The starting design is a 92-residue minibinder that lays two long helices along its largely helical target, an ESAT-6-like protein. All structures and binding effects described here are inferred by computation, not observed in experiments.

Target sequence: MSHSADRTAVNYDTVTQAASDVRNTAKNLSEQLETLMRRVKAVAETWEGEAKVAYADIQRDSSEQMDQMTHKLARIAKLLDDSVVGYQDTDQGNAARFRMLMG

Starting binder sequence: EREELFRYIDALWRLAQVTRRFFEKIEKQLERAEREEEREAEEDDDGEESERRAARLRRAIRDLRAAKPDVLDMIENVRKKLRFPAEMLAND

Here is the predicted structure of the unmutated complex.
Amino acid sequence: MSHSADRTAVNYDTVTQAASDVRNTAKNLSEQLETLMRRVKAVAETWEGEAKVAYADIQRDSSEQMDQMTHKLARIAKLLDDSVVGYQDTDQGNAARFRMLMG
Amino acid sequence: EREELFRYIDALWRLAQVTRRFFEKIEKQLERAEREEEREAEEDDDGEESERRAARLRRAIRDLRAAKPDVLDMIENVRKKLRFPAEMLAND
Repeated sequence: MSHSADRTAVNYDTVTQAASDVRNTAKNLSEQLETLMRRVKAVAETWEGEAKVAYADIQRDSSEQMDQMTHKLARIAKLLDDSVVGYQDTDQGNAARFRMLMG
Repeated sequence: EREELFRYIDALWRLAQVTRRFFEKIEKQLERAEREEEREAEEDDDGEESERRAARLRRAIRDLRAAKPDVLDMIENVRKKLRFPAEMLAND
């Protein structure tokens, strides 16, 4: 067993965790924004005039931006997943997985 | 009412801080992994594979760094826009 296989196993775990963290960040942000906007909606039901117009604009903009954010972060998480596919298909990737199983 | 809206504005600020910290943690972890791949590429073992992995990590890090301000600006824009109706209600 070599030091190179140990470093590959640590990098595999690190990059895989980073992809998970990106996805969890997107999920947490989406959930909290949706919750906050739902609470704002309840407050805004009695609003009139310019405040009502501002609320409608905020709802539309936040929905559009949240969709864009979610898509962007999902693409980054996939890029990270794709970066470790080479580990799975190489001798070093296989050795790292084998070492983890033996550990 | 107005007090609840300001609490939600404050919650958005805290969400931005937490999100920034997550980005910074992820960036640091990936930067370490990328440096390790560069170091391994300099050794005799599997330099070509390590360089390909380092290049993929550099692309991911670049994309993450570019996305961070966009995500944080999204939160800030919602926060700023909510202040307008909150201030209007204070004048009523």

The binder's first helix runs from the target's V43 past L36, L29 and A18 to an acidic stretch facing the target's R7. The second returns along the target's Y87, I76, M69 and I58 to W47. Each candidate makes substitutions in the incumbent, the best binder so far, and is compared with it.

What does A11H+L15R+F84Y do, given that A11 rests on the target's L36, L15 lies against L29 and Q32, and F84 grazes A54?

The modelled interface deteriorates sharply. H11 leaves L36 and only brushes Q32, while R15 keeps the leucine's partners and hydrogen bonds to Q32. Y84 meets A54 and hydrogen bonds to the target's E50. The new bonds may not repay placing polar groups against a leucine-rich surface, though no single substitution can be blamed.

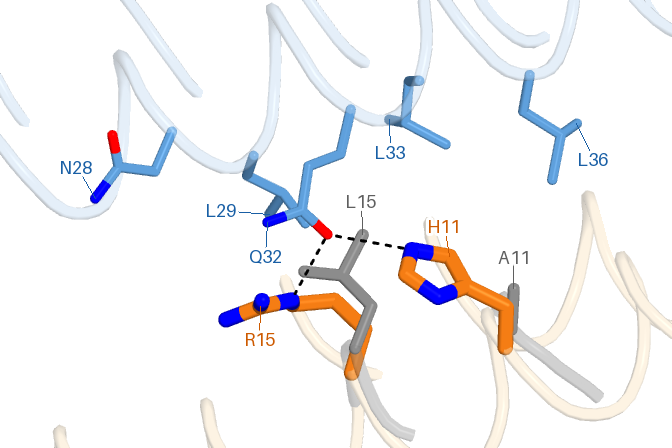
L15R and A11H near the target's L29, Q32 and L36, with old side chains gray, new ones orange and target residues blue. In every panel, a dashed line is a polar contact in that particular model; the discussion ignores those that don't recur across predictions.

D70 forms a salt bridge with the target's K72. How does D70R fare?

Predicted affinity is much lower. R70 puts a positive charge beside K72, so the likely cause is an attraction turned into a repulsion.

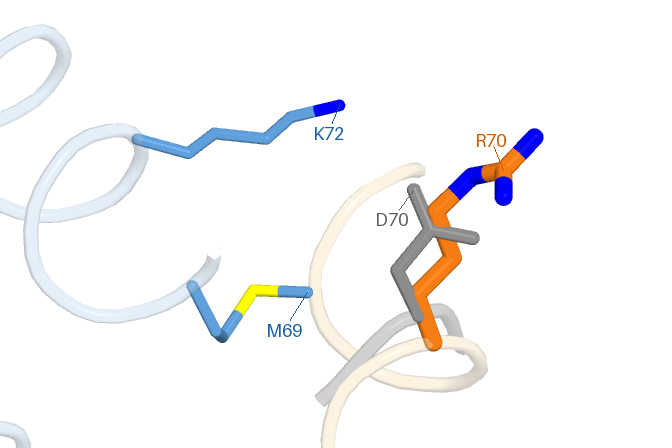
D70R beside the target's M69 and K72.

Does M88I matter, when the methionine lies against the target's E50 and A51?

It is predicted to be neutral, and the starting design stays. I88 makes no lasting contact with the target, which suggests that the methionine's contacts contribute little.

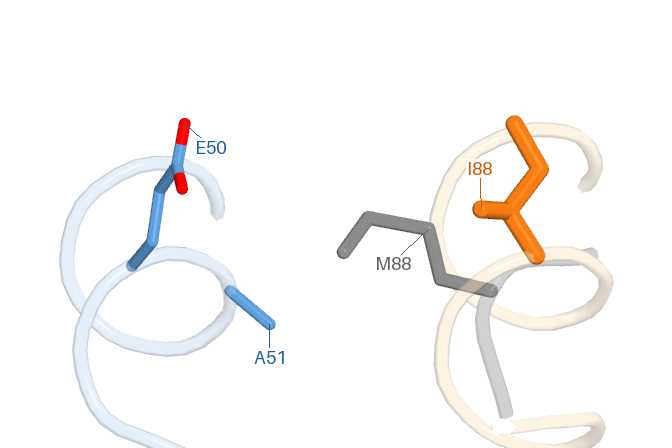
M88I near the target's E50 and A51.

Y8 sits on the target's L36, R39 and V40, D63 touches I76, and P85 touches W47. What comes of Y8W+D63A+P85I?

The modelled interface improves, and this candidate becomes the incumbent. W8 keeps the tyrosine's partners and reaches V43, A63 still meets I76, and I85 adds A54 to W47. Larger nonpolar side chains plausibly cover more hydrophobic surface, alanine removes a charge from beside an isoleucine, and replacing proline may steady the helix. The gain belongs to the three together.

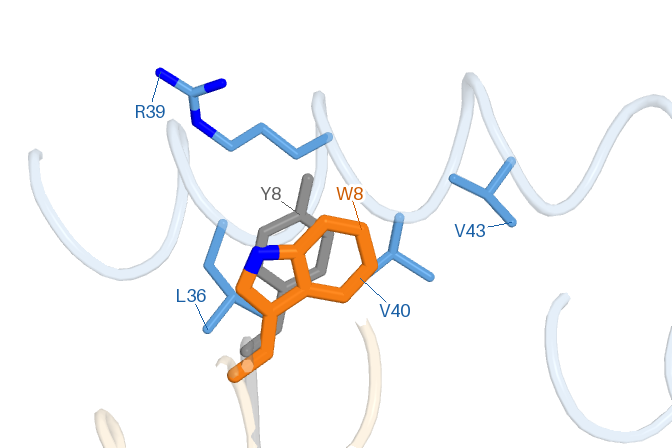
Y8W among the target's L36, R39, V40 and V43.

How does A60V+D70E+I85S compare, where A60 nestles against the target's L79 and L80, D70 pairs with K72, and I85 spans W47 and A54?

It comes out behind in the prediction. V60 keeps both leucines and E70 keeps the salt bridge, but S85 holds only W47, and the binder's L30 and L57 both lose the target's V15. A small polar serine may cover its patch poorly, or valine may crowd a site that suited alanine.

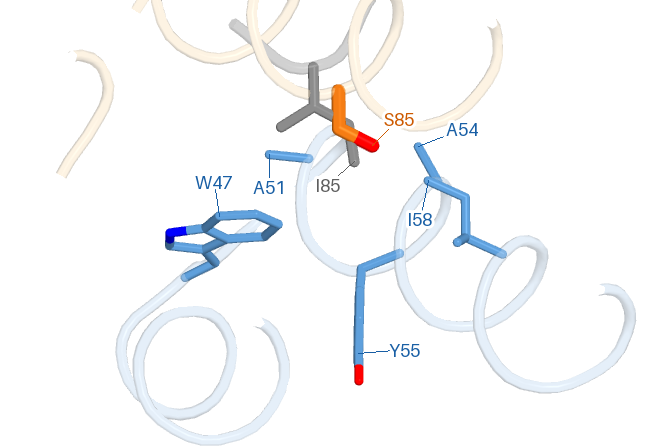
I85S near the target's W47, A54 and I58.

In the incumbent, L15 contacts the target's L29, I26 contacts A18, and A63 contacts I76. What happens with L15M+I26M+A63I?

Predicted affinity falls steeply, and the binder can no longer be placed reliably on the target. There are thus no new contacts to interpret. All three replacements are nonpolar, so shape may matter here as much as hydrophobicity.

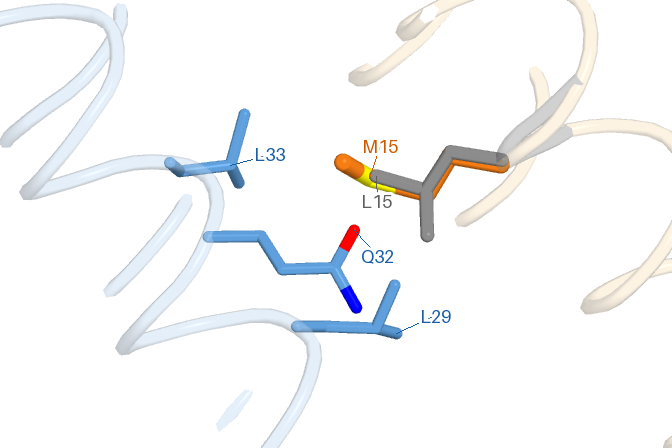
L15M by the target's L29, Q32 and L33.

And E36Q+A63I+L89E, which alters the salt bridge from E36 to the target's R7, the contact of A63 with I76, and that of L89 with W47?

This is predicted to be strongly deleterious, again leaving the binding arrangement uncertain. A63I is common to both candidates, which casts suspicion on a branched side chain there. However, losing a salt bridge or bringing an acid to W47 could also be responsible.

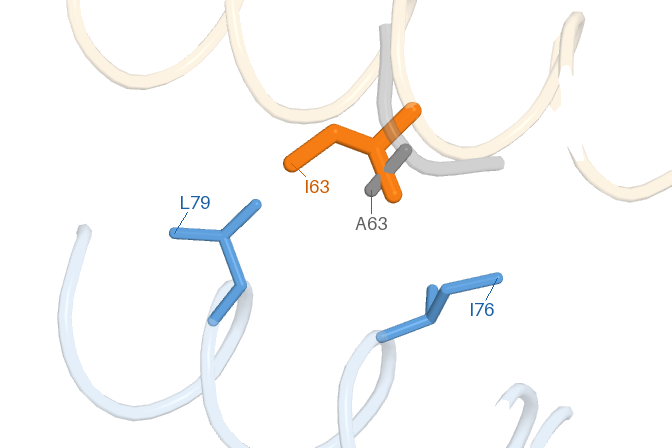
A63I beside the target's I76 and L79.

What about L89K alone, replacing the leucine that leans on the target's W47?

It is expected to enhance affinity and joins the incumbent. K89 still lies against W47, while the binder's E1 gains a hydrogen bond to that tryptophan and E36 settles against the target's R7. Lysine may suit this site because its hydrocarbon stem can cover the ring while its charged tip stays in water or interacts with the aromatic face.

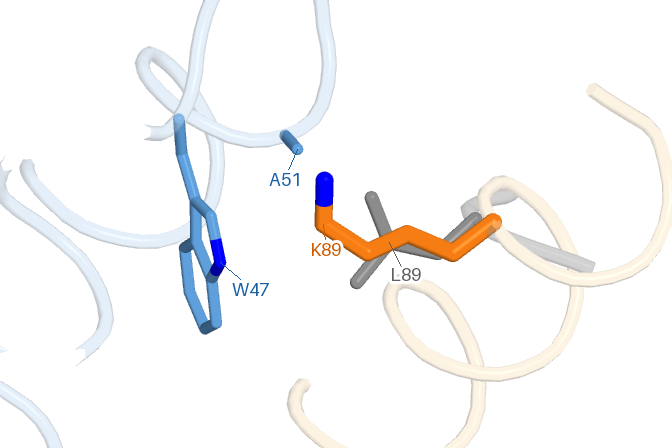
L89K next to the target's W47 and A51.

With K89 now next door, what is the effect of M88I on the residue touching the target's E50 and A51?

Predicted affinity is essentially unchanged. This time I88 retains both contacts. Since keeping them and losing them give the same outcome, position 88 seems to bear little of the load.

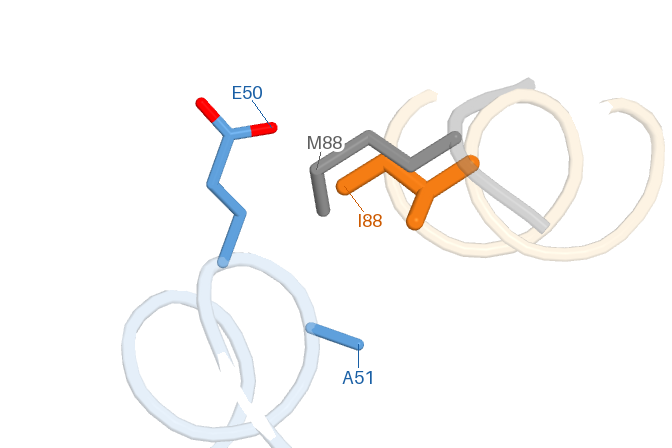
M88I alongside the target's E50 and A51.

L12 meets the target's L36, F22 covers D21, V22 and T25, and R59 rests on L79. Where does L12W+F22T+R59Q land?

It comes out level in the prediction and is not adopted. W12 spreads over Q32, L33 and L36, T22 merely skims T25, and Q59 keeps L79. The binder's W8 also loses L36. Surface gained at position 12 may offset surface lost at 22, or neither may matter much.

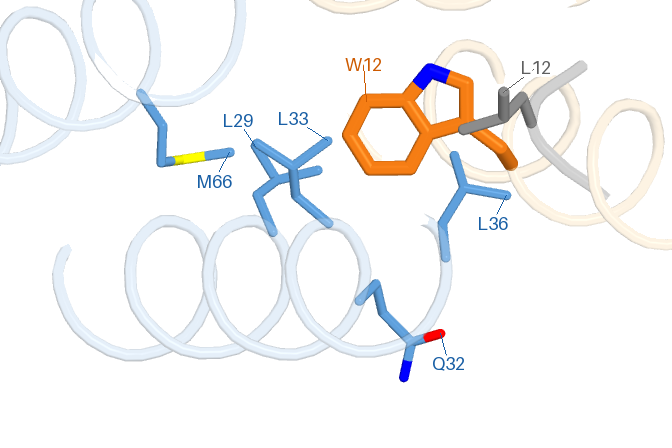
L12W among the target's L29, Q32, L33, L36 and M66.

K89 lies along the target's W47. What follows from K89I?

The modelled interface deteriorates. I89 still touches W47, though the binder's L82 loses the target's I58. Lysine has now outperformed both leucine and isoleucine, suggesting that a long, flexible, positively charged side chain serves here better than a branched, purely nonpolar one.

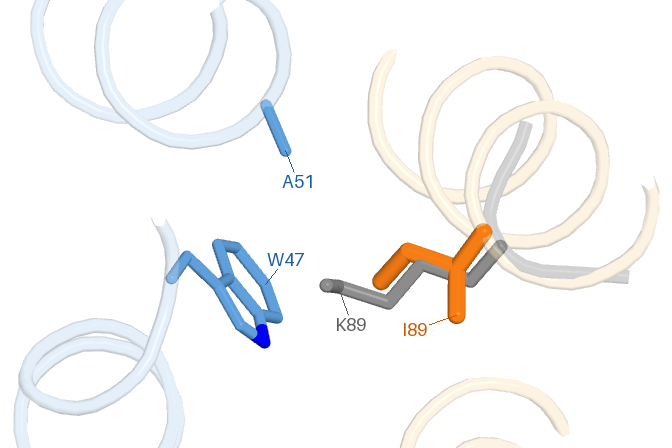
K89I next to the target's W47 and A51.

How does L30I+E36S+V78R perform, given that L30 sits among the target's V15, A18 and L80, E36 pairs with R7, and V78 only grazes I58?

The set is predicted to be neutral, so the incumbent stands. I30 keeps the same hydrophobic neighbours. S36 gives up R7 for a hydrogen bond to N11, and R78 hydrogen bonds to the target's S62, including its backbone. The binder's E40 and E43 remain available to R7, which may make E36 dispensable.

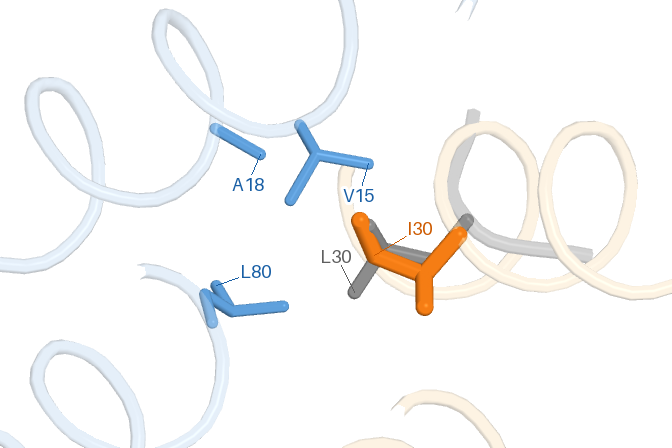
L30I amid the target's V15, A18 and L80.

What does V78R do by itself, in place of the valine at the fringe of the target's I58?

The prediction shows no real change. R78 again bonds to S62, while the binder's M74 loses the target's M66. The new hydrogen bonds may only replace those made with water. This also suggests that R78 was not hiding a large cost of L30I+E36S.

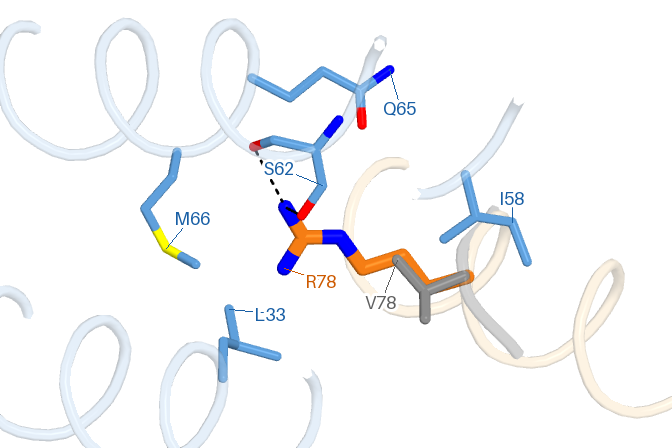
V78R near the target's I58, S62, Q65 and M66.

E1 touches the target's V43 and hydrogen bonds to W47, E43 forms a salt bridge with R7, and A63 abuts I76. What results from E1Y+E43Q+A63W?

The combination is expected to reduce affinity greatly. Y1 keeps V43 but loses the hydrogen bond, Q43 has no stable target contact, and W63 lies on R75 and L79 instead of I76. The lost polar interactions could explain this, as could excess bulk at position 63.

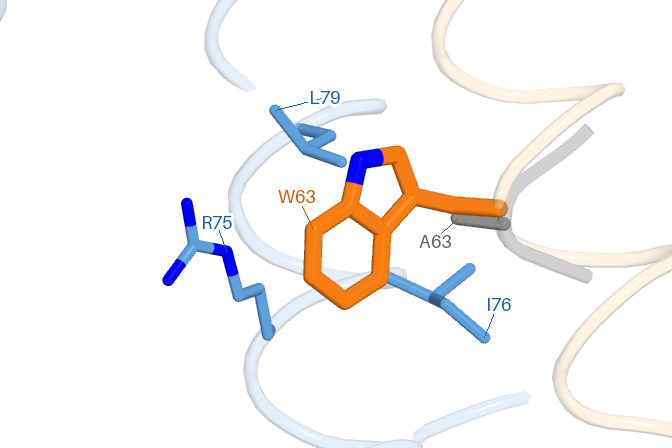
A63W by the target's R75, I76 and L79.

R53 rests against the target's Y87. Does R53I make a difference?

Predicted affinity holds steady, and the arginine is retained. I53 touches Y87 as well, so this contact probably relies on hydrocarbon surface and has little need of a charge.

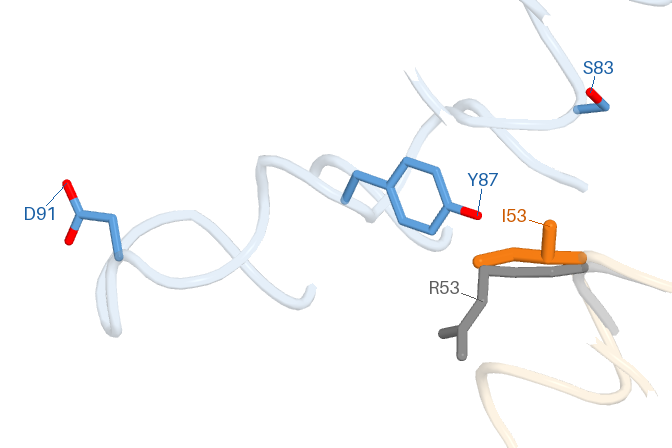
R53I near the target's S83, Y87 and D91.

N77 only just reaches the target's Q65. What is the effect of N77D?

It is predicted to be neutral. D77 is equally peripheral, and a charge with so little contact probably stays comfortably in water.

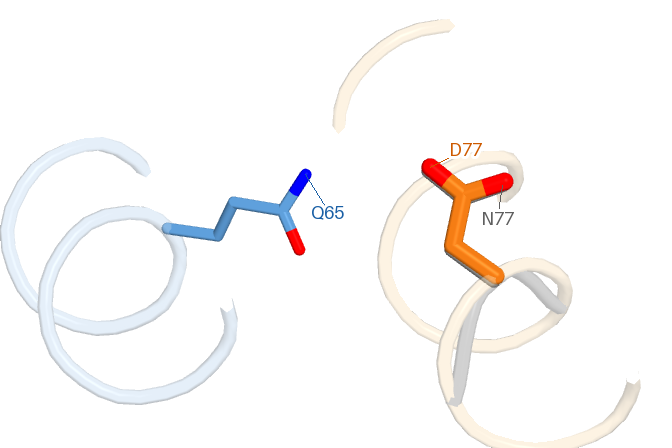
N77D near the target's Q65.

What of F22I+E36A+L64F, where F22 covers the target's D21, V22 and T25, E36 pairs with R7, and L64 meets I76?

The modelled interface is about as good as the incumbent's, which stays. I22 just brushes T25 and A36 has only a faint contact with N11, while F64 keeps I76 and extends to V22. The new ring may fill some of the space left by the old one, and the E36 salt bridge again looks expendable.

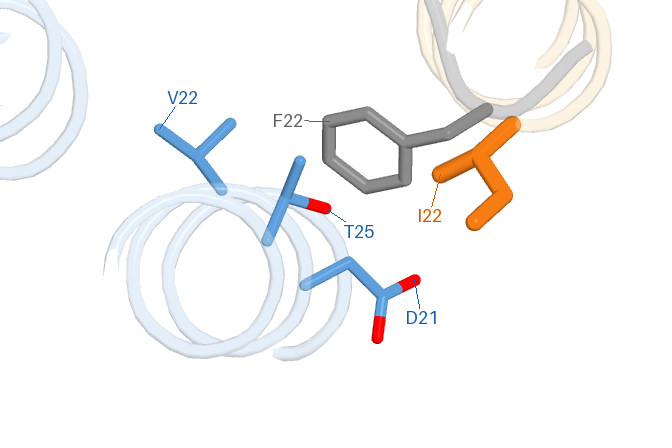
F22I beside the target's D21, V22 and T25.

The best design overall carries Y8W+D63A+P85I+L89K. It comes out far ahead of the starting design in the prediction, and its interface is modelled with confidence.

Final binder sequence: EREELFRWIDALWRLAQVTRRFFEKIEKQLERAEREEEREAEEDDDGEESERRAARLRRAIRALRAAKPDVLDMIENVRKKLRFIAEMKAND

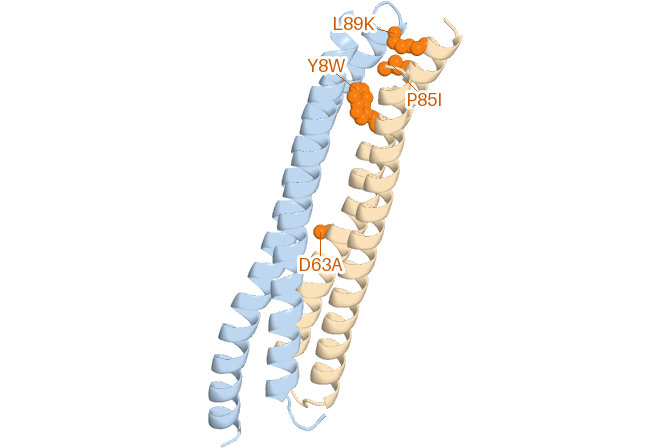
The final complex, with the target pale blue, the binder pale orange and side chains that differ from the start as orange spheres.

What does this target want from a binder? The predictions favor nonpolar coverage along its helices: binder positions 12 and 15 against the target's L29 to L36, 26 and 30 around A18, and 60 and 64 against I76 to L80. Toward the target's W47 loop they favor tryptophan at binder position 8 and isoleucine at 85, which arrived together with alanine at 63. The clearest individual preferences are lysine at 89, against the target's W47, and an acid at 70, opposite K72.

The predictions argue against a positive charge at binder position 70 and branched nonpolar residues at 89. Less certainly, since these came in combinations, they disfavor isoleucine or tryptophan at 63, polar residues at 11, 15 or 85, and removing the glutamates at 1 and 43. Positions 53, 77, 78 and 88 accept the substitutions tried, as do 22 and 36 within combinations, and extra hydrogen bonds alone give no assurance of higher predicted affinity.